Student: The target is molybdenum cofactor cytidylyltransferase, from the Terrabacteria group, possibly just one domain of it.
Target sequence: MSVSGIILAAGQSSRLGRSKQLLPLAGRPLLAHVIAHAAASDLDETILVLGHEATAIAAALGDLGQRTMINPEYAAGQSTSVRAGLSAVSPESDAVMFLLGDQPTVTSEIINALLTAYRTKRAPILVPTYGGQRGNPVLFDRALFPELHRVTGDEGARAIVRANAHGIRLVTMPGDRPPPDVDTEEDYQQLLASWTGEGSGFAAKLGD
The binder is a small helical protein of 73 residues.
Starting binder sequence: QDEIEKLLIEFMRIFIKEMKLASKEEQRKILAISDEFIKAAQKGDLEKMEKLFKELEKELVKIKKKKKEEEKQ

Backbone model:
Amino acid sequence: MSVSGIILAAGQSSRLGRSKQLLPLAGRPLLAHVIAHAAASDLDETILVLGHEATAIAAALGDLGQRTMINPEYAAGQSTSVRAGLSAVSPESDAVMFLLGDQPTVTSEIINALLTAYRTKRAPILVPTYGGQRGNPVLFDRALFPELHRVTGDEGARAIVRANAHGIRLVTMPGDRPPPDVDTEEDYQQLLASWTGEGSGFAAKLGD
Amino acid sequence: QDEIEKLLIEFMRIFIKEMKLASKEEQRKILAISDEFIKAAQKGDLEKMEKLFKELEKELVKIKKKKKEEEKQ
Repeated sequence: MSVSGIILAAGQSSRLGRSKQLLPLAGRPLLAHVIAHAAASDLDETILVLGHEATAIAAALGDLGQRTMINPEYAAGQSTSVRAGLSAVSPESDAVMFLLGDQPTVTSEIINALLTAYRTKRAPILVPTYGGQRGNPVLFDRALFPELHRVTGDEGARAIVRANAHGIRLVTMPGDRPPPDVDTEEDYQQLLASWTGEGSGFAAKLGD
Repeated sequence: QDEIEKLLIEFMRIFIKEMKLASKEEQRKILAISDEFIKAAQKGDLEKMEKLFKELEKELVKIKKKKKEEEKQ
């Protein structure tokens, strides 16, 4: 079974005051870590969805193994980026996994655990849990692509998760908390303070 | 810079439309055109971007014509 990763990174960094995608993290852009984890995983392809400052961000990242998609409607909300990313998926794909461009602590091990669960027993939606809390990344089976192509509003793919509760499989991940976002300078400083290499999940256990 | 960004936006609007209409074989071709277009944009190669844009537009015409013929059957 073929699974495509879609990295949602089109958003504007209004609370941070600078491009969160390009924030330095261990000598590389923050977004580069997200891409590198996806590329090193068992995902069959990685699609990067850019929007705000797309040309500058694409130039700074180069080719790290991703297919780049520019969402011309990024300002109208995350639903437009979900649809744009899905449009760039290989026709052979059986499922998509949405990754957030501001969650560099989602490691290849987390991605692979979700992929293994899906390939062992398919379900319409796989949702990881961390200490009992739902988080990212989220996997959607091809059966839900028509619904994903029709998402609107502010919630993006979360509306599809809510509408399909019967089809959700929860996948328990290591760790007590979901991967954090980076939306503020405080978030970024906390990320820097806790960063130990490949991500917070496994790296926290190894390099405290 | 403004010209590159304008071409990117217009290209991506057409790309999204084509992928919705395309067969699997057509999607593979459109994806290949898009991959080369992004590479050209990263290099600032406006001339190559314009050539690839025209290729995308030609593919859209073919796809629409094929869809119209299928609807008549």
Where does it sit on the target?

Tutor: Two binder helices do the work. Helix 1 lays Ile9, Met12, Phe15 and Ile16 over target Met69, Ile70, Pro72 and Ala88. Helix 2 runs from binder Lys24 and Gln27, on target Pro91, down to Gln42, which hydrogen-bonds to the backbone of target Ala58. In between, binder Leu31 covers target Arg67 and Ala88, Ile38 covers Thr68, and two salt bridges form: binder Arg28 with target Glu92, and binder Asp35 with target Arg67. Every structure and every outcome we discuss is computed, not measured, so read each effect on binding as a prediction.

Student: The first step combines I9S, K24F and D35Y. In the starting design, Ile9 touches target Pro72, Lys24 touches target Pro91, and Asp35 pairs with target Arg67. What happens?

Tutor: Together they are computed to be strongly unfavorable, so the starting design remains the working design. The model no longer settles on a binding position, leaving no new contacts to read. Losing the negative charge opposite target Arg67 may contribute, but the three changes can't be separated.

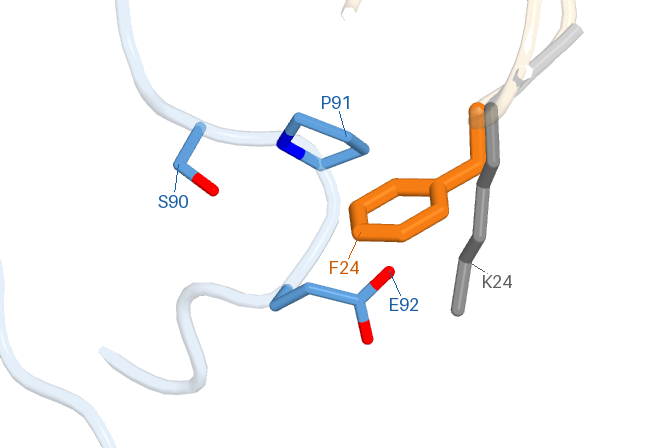
Close-up of K24F near target Ser90, Pro91 and Glu92, with the old side chain gray, the new one orange and the target's residues blue. These views use one predicted model apiece and draw its polar contacts as dashes; the text goes by what most predictions agree on, which may be fewer bonds.

Student: Next come Q42V, near the end of helix 2, and K68A in helix 3. Gln42 has its hydrogen bond to the backbone of target Ala58, while Lys68 has no steady contact with the target.

Tutor: Predicted affinity increases, and both changes are carried forward. Val42 now rests against target Ala58 and Ala59, and binder Leu8 and Ile38 both gain contact with target Ile70. A nonpolar side chain plausibly suits two alanines better than an amide does. Ala68 still touches nothing on the target, though its share of the gain is untested.

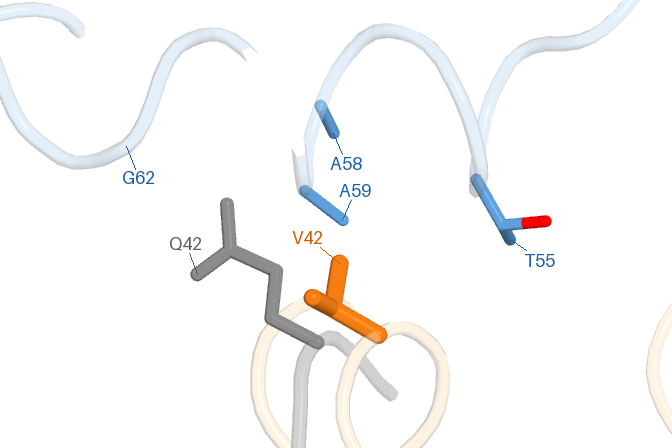
Close-up of Q42V with target Thr55, Ala58, Ala59 and Gly62.

Student: With Val42 and Ala68 in place, R28N and A41Y are tried in helix 2. Arg28 holds the salt bridge to target Glu92, and Ala41 only grazes target Thr55.

Tutor: This pair is expected to reduce affinity greatly, so the working design stands. Asn28 touches target Pro91 but has no charge to pair with Glu92, a likely part of the loss. Tyr41 does gain contact with target Thr55 and Ile70, yet binder Met12 lets go of Ile70 and Val42 of Ala59.

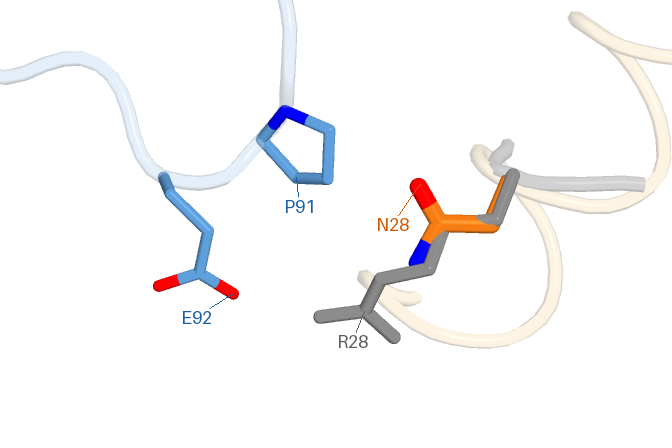
Close-up of R28N with target Pro91 and Glu92.

Student: Then K24S, L31M and A41S, all in helix 2. Lys24 lies on target Pro91, Leu31 on target Arg67 and Ala88, and Ala41 brushes Thr55.

Tutor: The trio is computed to be unfavorable, and it is dropped. Ser24 and Ser41 keep the old contacts, but Met31 keeps only target Arg67 and loses Ala88. That lost nonpolar contact may matter, although the step doesn't isolate it.

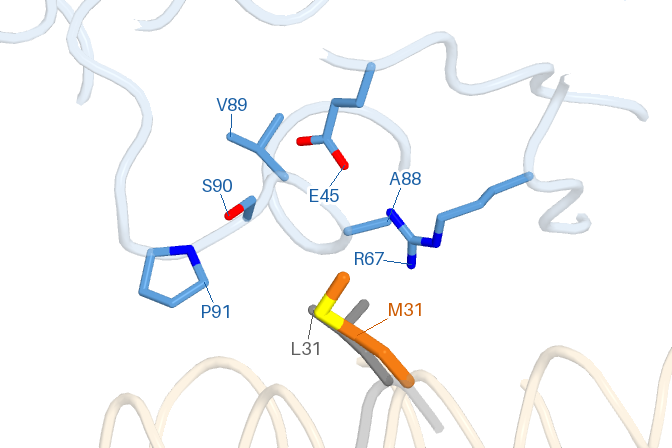
Close-up of L31M with target Glu45, Arg67, Ala88, Val89, Ser90 and Pro91.

Student: What about L8M, R28E and D35K? Leu8 touches target Ile70, and the other two are the salt-bridge residues, facing target Glu92 and Arg67.

Tutor: Predicted affinity decreases sharply, and the working design is kept. No reliable placement on the target emerges. Charge offers a plain reason: Glu28 would face the negative Glu92, and Lys35 the positive Arg67, so attraction becomes repulsion at both places. The part played by Met8 remains unknown.

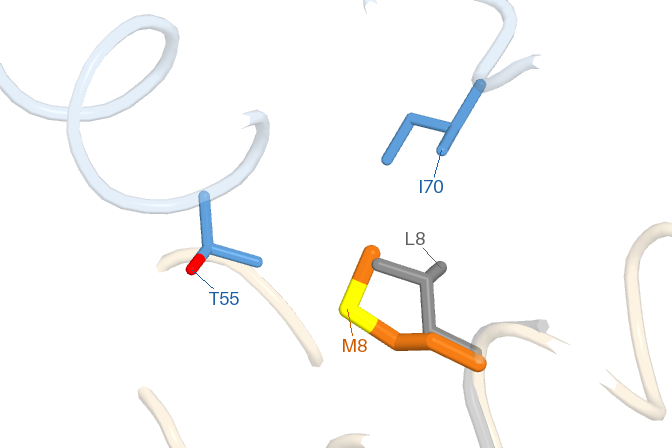
Close-up of L8M, laid onto the earlier design's pose, with target Thr55 and Ile70.

Student: Now an aromatic at position 24: K24Y, together with A41S. Lys24 starts on target Pro91, and Ala41 is at the edge of Thr55.

Tutor: These changes are expected to reduce affinity, so neither is kept. Tyr24 still covers target Pro91, and Ser41 has only faint contact with Thr55 and Ile70. Elsewhere, binder Met12 loses Ile70 and Leu31 loses Arg67. Those losses fit the result, but nothing shows which change causes them.

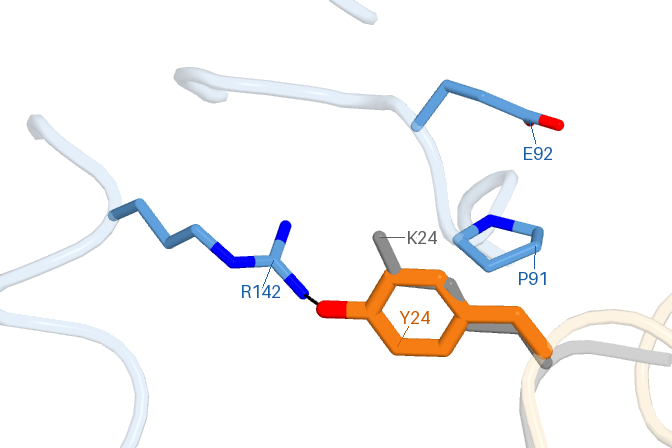
Close-up of K24Y with target Pro91, Glu92 and Arg142.

Student: F15H and L31I come next. Phe15, in helix 1, lies on target Met69 and Ala88, and Leu31 on target Arg67 and Ala88.

Tutor: Predicted affinity is essentially unchanged, and the working design stays. His15 keeps target Met69, gives up Ala88, and hydrogen-bonds to Ser87, both its side chain and its backbone. Ile31 is left with only light contacts, from Arg67 to Pro91. The new polar contacts may offset the lost nonpolar ones.

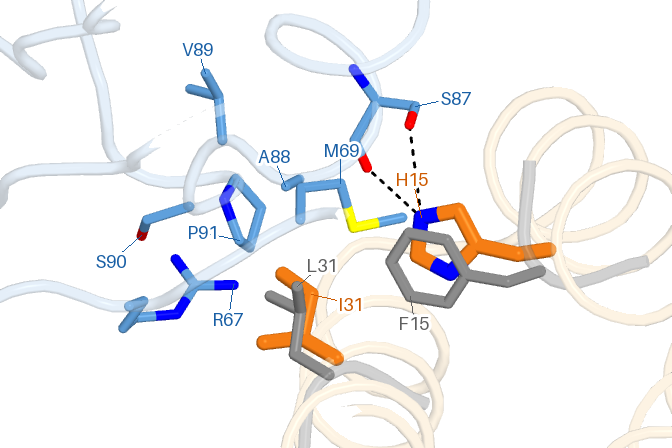
Close-up of L31I and F15H with target Arg67, Met69, Ser87, Ala88, Val89, Ser90 and Pro91.

Student: The next step is M12L, Q27M and R28H. Met12 covers target Met69, Ile70 and Pro72, Gln27 touches Pro91, and Arg28 pairs with Glu92.

Tutor: As a set they are computed to be strongly unfavorable, and none is carried forward. The predicted binding position is lost. Histidine is a less dependable positive charge than arginine, so a weaker tie to target Glu92 is one possible reason; Leu12 and Met27 can't be judged separately.

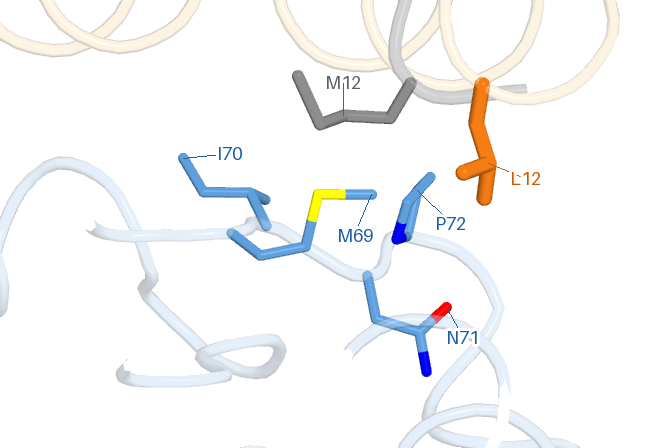
Close-up of M12L with target Met69, Ile70, Asn71 and Pro72.

Student: Q1M and I9P are both near the start of the chain. Gln1 has no steady contact with the target, and Ile9 sits against Pro72.

Tutor: No meaningful change in affinity is expected, so the working design is retained. Met1 still touches nothing steadily, Pro9 only grazes target Pro72, and binder Leu31 loses Arg67. Perhaps the contact at position 9 contributes little, though a small gain elsewhere could be hiding a loss.

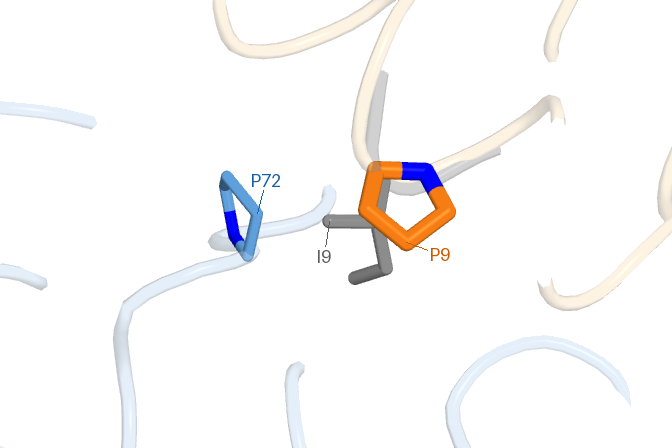
Close-up of I9P with target Pro72.

Student: Three helix 1 residues change at once in L8I, M12V and I16M. Leu8 is on target Ile70, Met12 on Met69, Ile70 and Pro72, and Ile16 on Met69, Pro72 and Ser87.

Tutor: This combination is expected to enhance affinity, and it becomes the new working design. Ile8 keeps target Ile70, Val12 keeps Met69 and Pro72, and Met16 now reaches Arg83 and Ala84. Binder Leu31 loses Arg67. All three positions stay nonpolar, which suits this surface, but the contacts alone don't explain the gain.

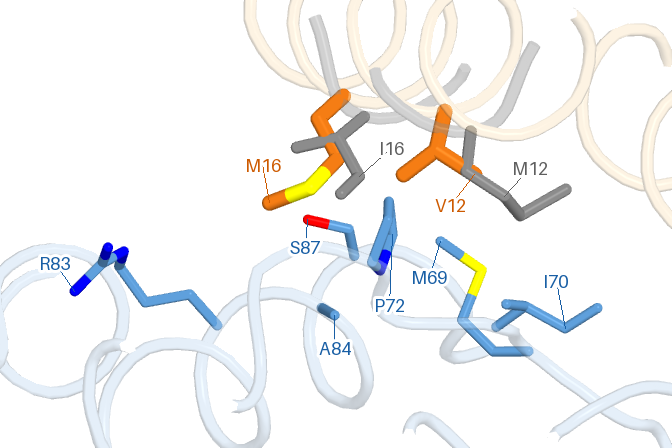
Close-up of M12V and I16M with target Met69, Ile70, Pro72, Arg83, Ala84 and Ser87.

Student: From that design, F15L and K24S are tried. Phe15 now covers target Met69, Ser87 and Ala88, and Lys24 still lies on Pro91.

Tutor: Predicted affinity decreases by a large margin, and both are dropped. Leu15 holds only target Met69, while Ser24 keeps Pro91. The smaller, non-aromatic leucine probably covers less of the surface, though Ser24 may share the blame.

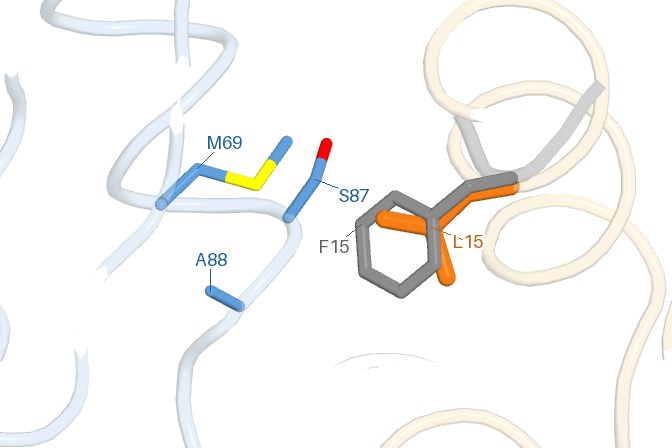
Close-up of F15L with target Met69, Ser87 and Ala88.

Student: F15L returns with R28F and L31I. Phe15 has the same three contacts, Arg28 touches target Pro91 and pairs with Glu92, and Leu31 lies on Ala88.

Tutor: Again the outcome is computed to be strongly unfavorable, and the working design holds. The model finds no dependable binding position. Phe28 cannot form a salt bridge with target Glu92, which is a likely cost alongside the loss of Phe15, but the shares are unknown.

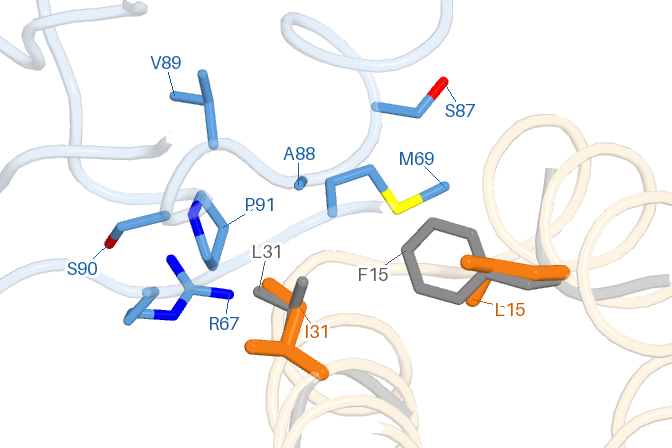
Close-up of L31I and F15L, laid onto the earlier design's pose, with target Arg67, Met69, Ser87, Ala88, Val89, Ser90 and Pro91.

Student: Next are V12I, F15K and A41V. Val12 is on target Met69 and Pro72, Phe15 on Met69, Ser87 and Ala88, and Ala41 beside Thr55.

Tutor: Together they are expected to reduce affinity greatly, so they go no further. Ile12 keeps both contacts, and Val41 brushes target Thr55 and Ile70. Lys15 hydrogen-bonds to Ser87 but abandons Met69 and Ala88. A charged side chain is probably a poor replacement for an aromatic one here. Binder Ile8 and Met16 also lose contacts.

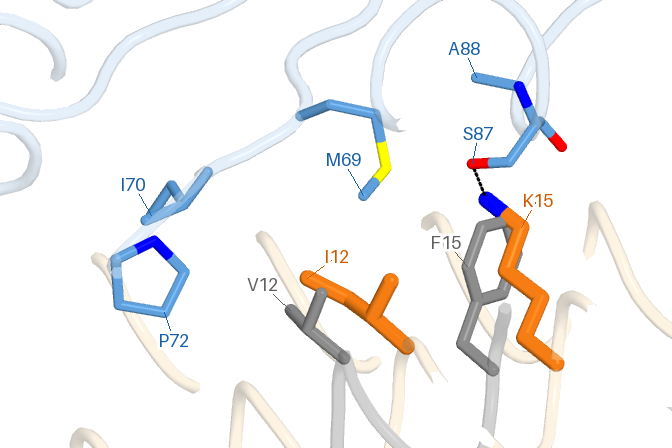
Close-up of F15K and V12I with target Met69, Ile70, Pro72, Ser87 and Ala88.

Student: M19R, K24Y and L31F add bulk at three places. Met19, at the end of helix 1, grazes target Ser87, Lys24 is on Pro91, and Leu31 on Ala88.

Tutor: The predicted effect is a large loss, and the working design survives unchanged. No trustworthy binding position remains, so there are no contacts to explain it. Phe31 may be too large for the space by target Ala88, but that is only a guess.

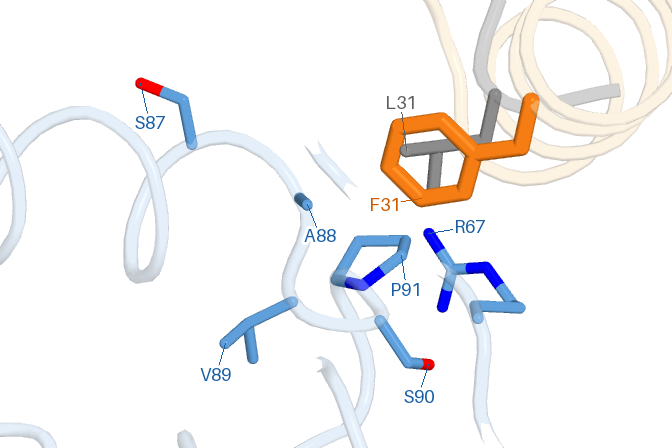
Close-up of L31F with target Arg67, Ser87, Ala88, Val89, Ser90 and Pro91.

Student: I38L and V42E alter the far end of helix 2. Ile38 covers target Thr68 and Ile70, and Val42 covers Ala58 and Ala59.

Tutor: Computed to be strongly unfavorable, the pair is set aside. Leu38 keeps both of its contacts, whereas Glu42 keeps target Ala58 and loses Ala59. A negative charge is a poor match for alanines, which makes Glu42 the likelier problem, though not a proven one.

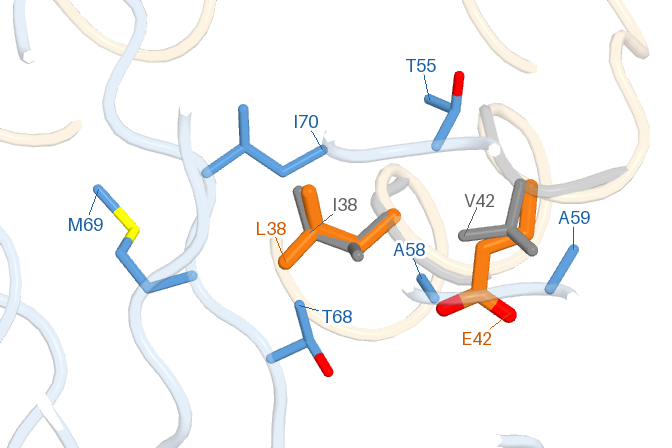
Close-up of I38L and V42E with target Thr55, Ala58, Ala59, Thr68, Met69 and Ile70.

Student: Then Q27K, L31I and A41Q, again in helix 2. Gln27 touches target Pro91, Leu31 touches Ala88, and Ala41 grazes Thr55.

Tutor: Predicted affinity decreases heavily, and nothing is carried forward. The binding position is lost once more. With no contacts to compare, the cause can't be assigned to any of the three.

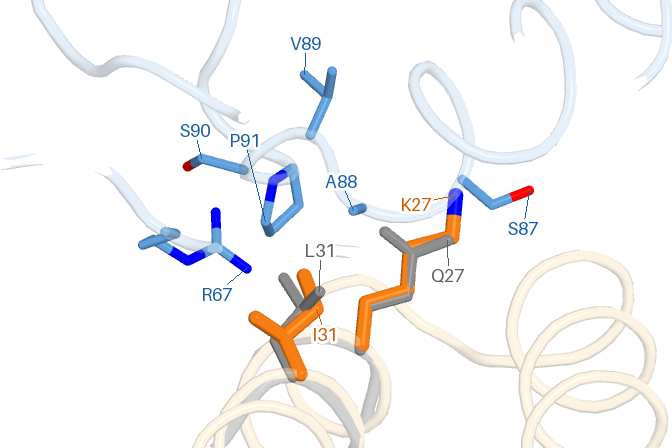
Close-up of L31I and Q27K, laid onto the earlier design's pose, with target Arg67, Ser87, Ala88, Val89, Ser90 and Pro91.

Student: V12W and L31N pull in different directions, one larger, one polar. Val12 sits on target Met69 and Pro72, Leu31 on Ala88.

Tutor: The balance is computed to be neutral, and the working design stays. Trp12 gives up target Met69 but touches Pro72 and Glu73. Asn31 hydrogen-bonds to Arg67 and to the backbone of Ala88, and binder Met16 gains Ser87. The new polar contacts may make up for the lost nonpolar ones.

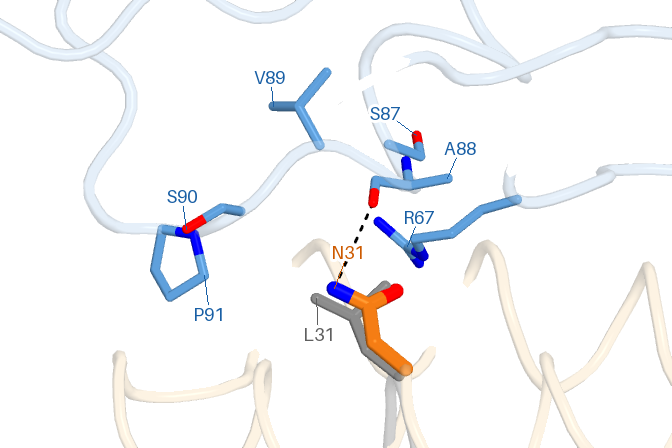
Close-up of L31N with target Arg67, Ser87, Ala88, Val89, Ser90 and Pro91.

Student: And I8L with M19K? Ile8 is on target Ile70, and Met19 only brushes Ser87.

Tutor: Predicted affinity stays about level, so the working design is not replaced. Leu8 keeps target Ile70. Lys19 hydrogen-bonds to the backbone of Ser87 and Val89, and binder Met16 gains Met69 and Ser87. Why these extra contacts bring no predicted gain isn't clear from the model.

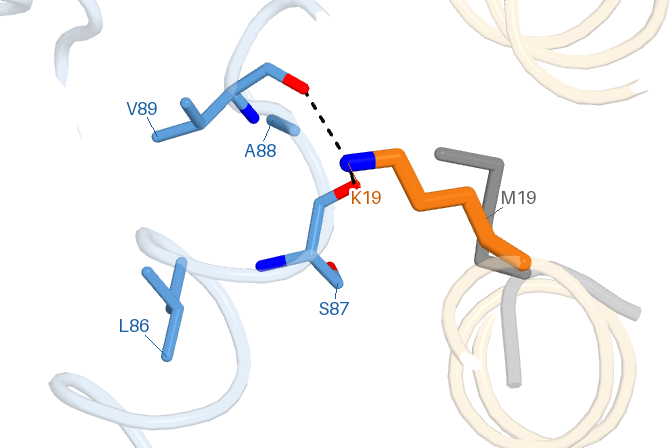
Close-up of M19K with target Leu86, Ser87, Ala88 and Val89.

Student: So which design comes out best overall?

Tutor: The one carrying L8I, M12V, I16M, Q42V and K68A, which is predicted to bind better than the starting design.
Best binder sequence: QDEIEKLIIEFVRIFMKEMKLASKEEQRKILAISDEFIKAAVKGDLEKMEKLFKELEKELVKIKKKKAEEEKQ

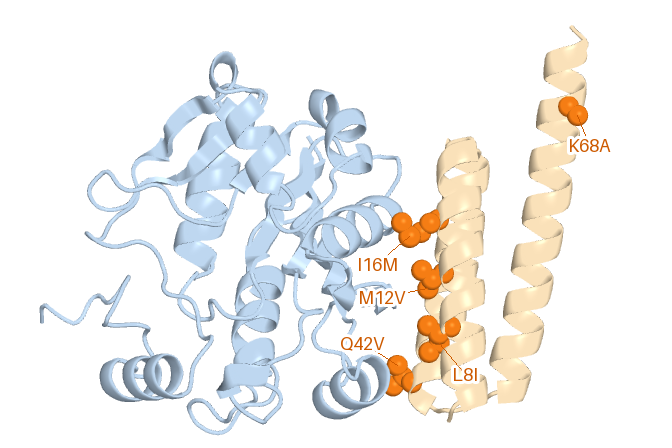
The whole complex, with the target pale blue, the binder pale orange, and the side chains that differ from the start shown as orange spheres.

Student: What does this target want from a binder, then?

Tutor: The predictions favor a nonpolar helix 1 over target Met69, Ile70 and Pro72. Positions 8, 12 and 16 want aliphatic side chains or methionine; at 8, isoleucine and leucine look interchangeable. Position 15 favors an aromatic: phenylalanine is best supported, histidine is tolerated in one pairing, and leucine and lysine appear only in steps with large losses.

In helix 2, the predictions favor keeping charges that oppose the target's: Arg28 for target Glu92, Asp35 for Arg67. Every replacement tried at either position falls in a strongly unfavorable step, always with other changes. Position 42 favors a small nonpolar side chain against target Ala58 and Ala59, and a negative charge there is best avoided. Position 31 is less settled: leucine remains the choice, and isoleucine or asparagine can pass in some company. Lysine at 24, glutamine at 27 and alanine at 41 are also best left alone, since no step that changes them gains, though none tests them singly. More contacts don't guarantee a better prediction, so a new hydrogen bond has to be weighed against the nonpolar cover it replaces.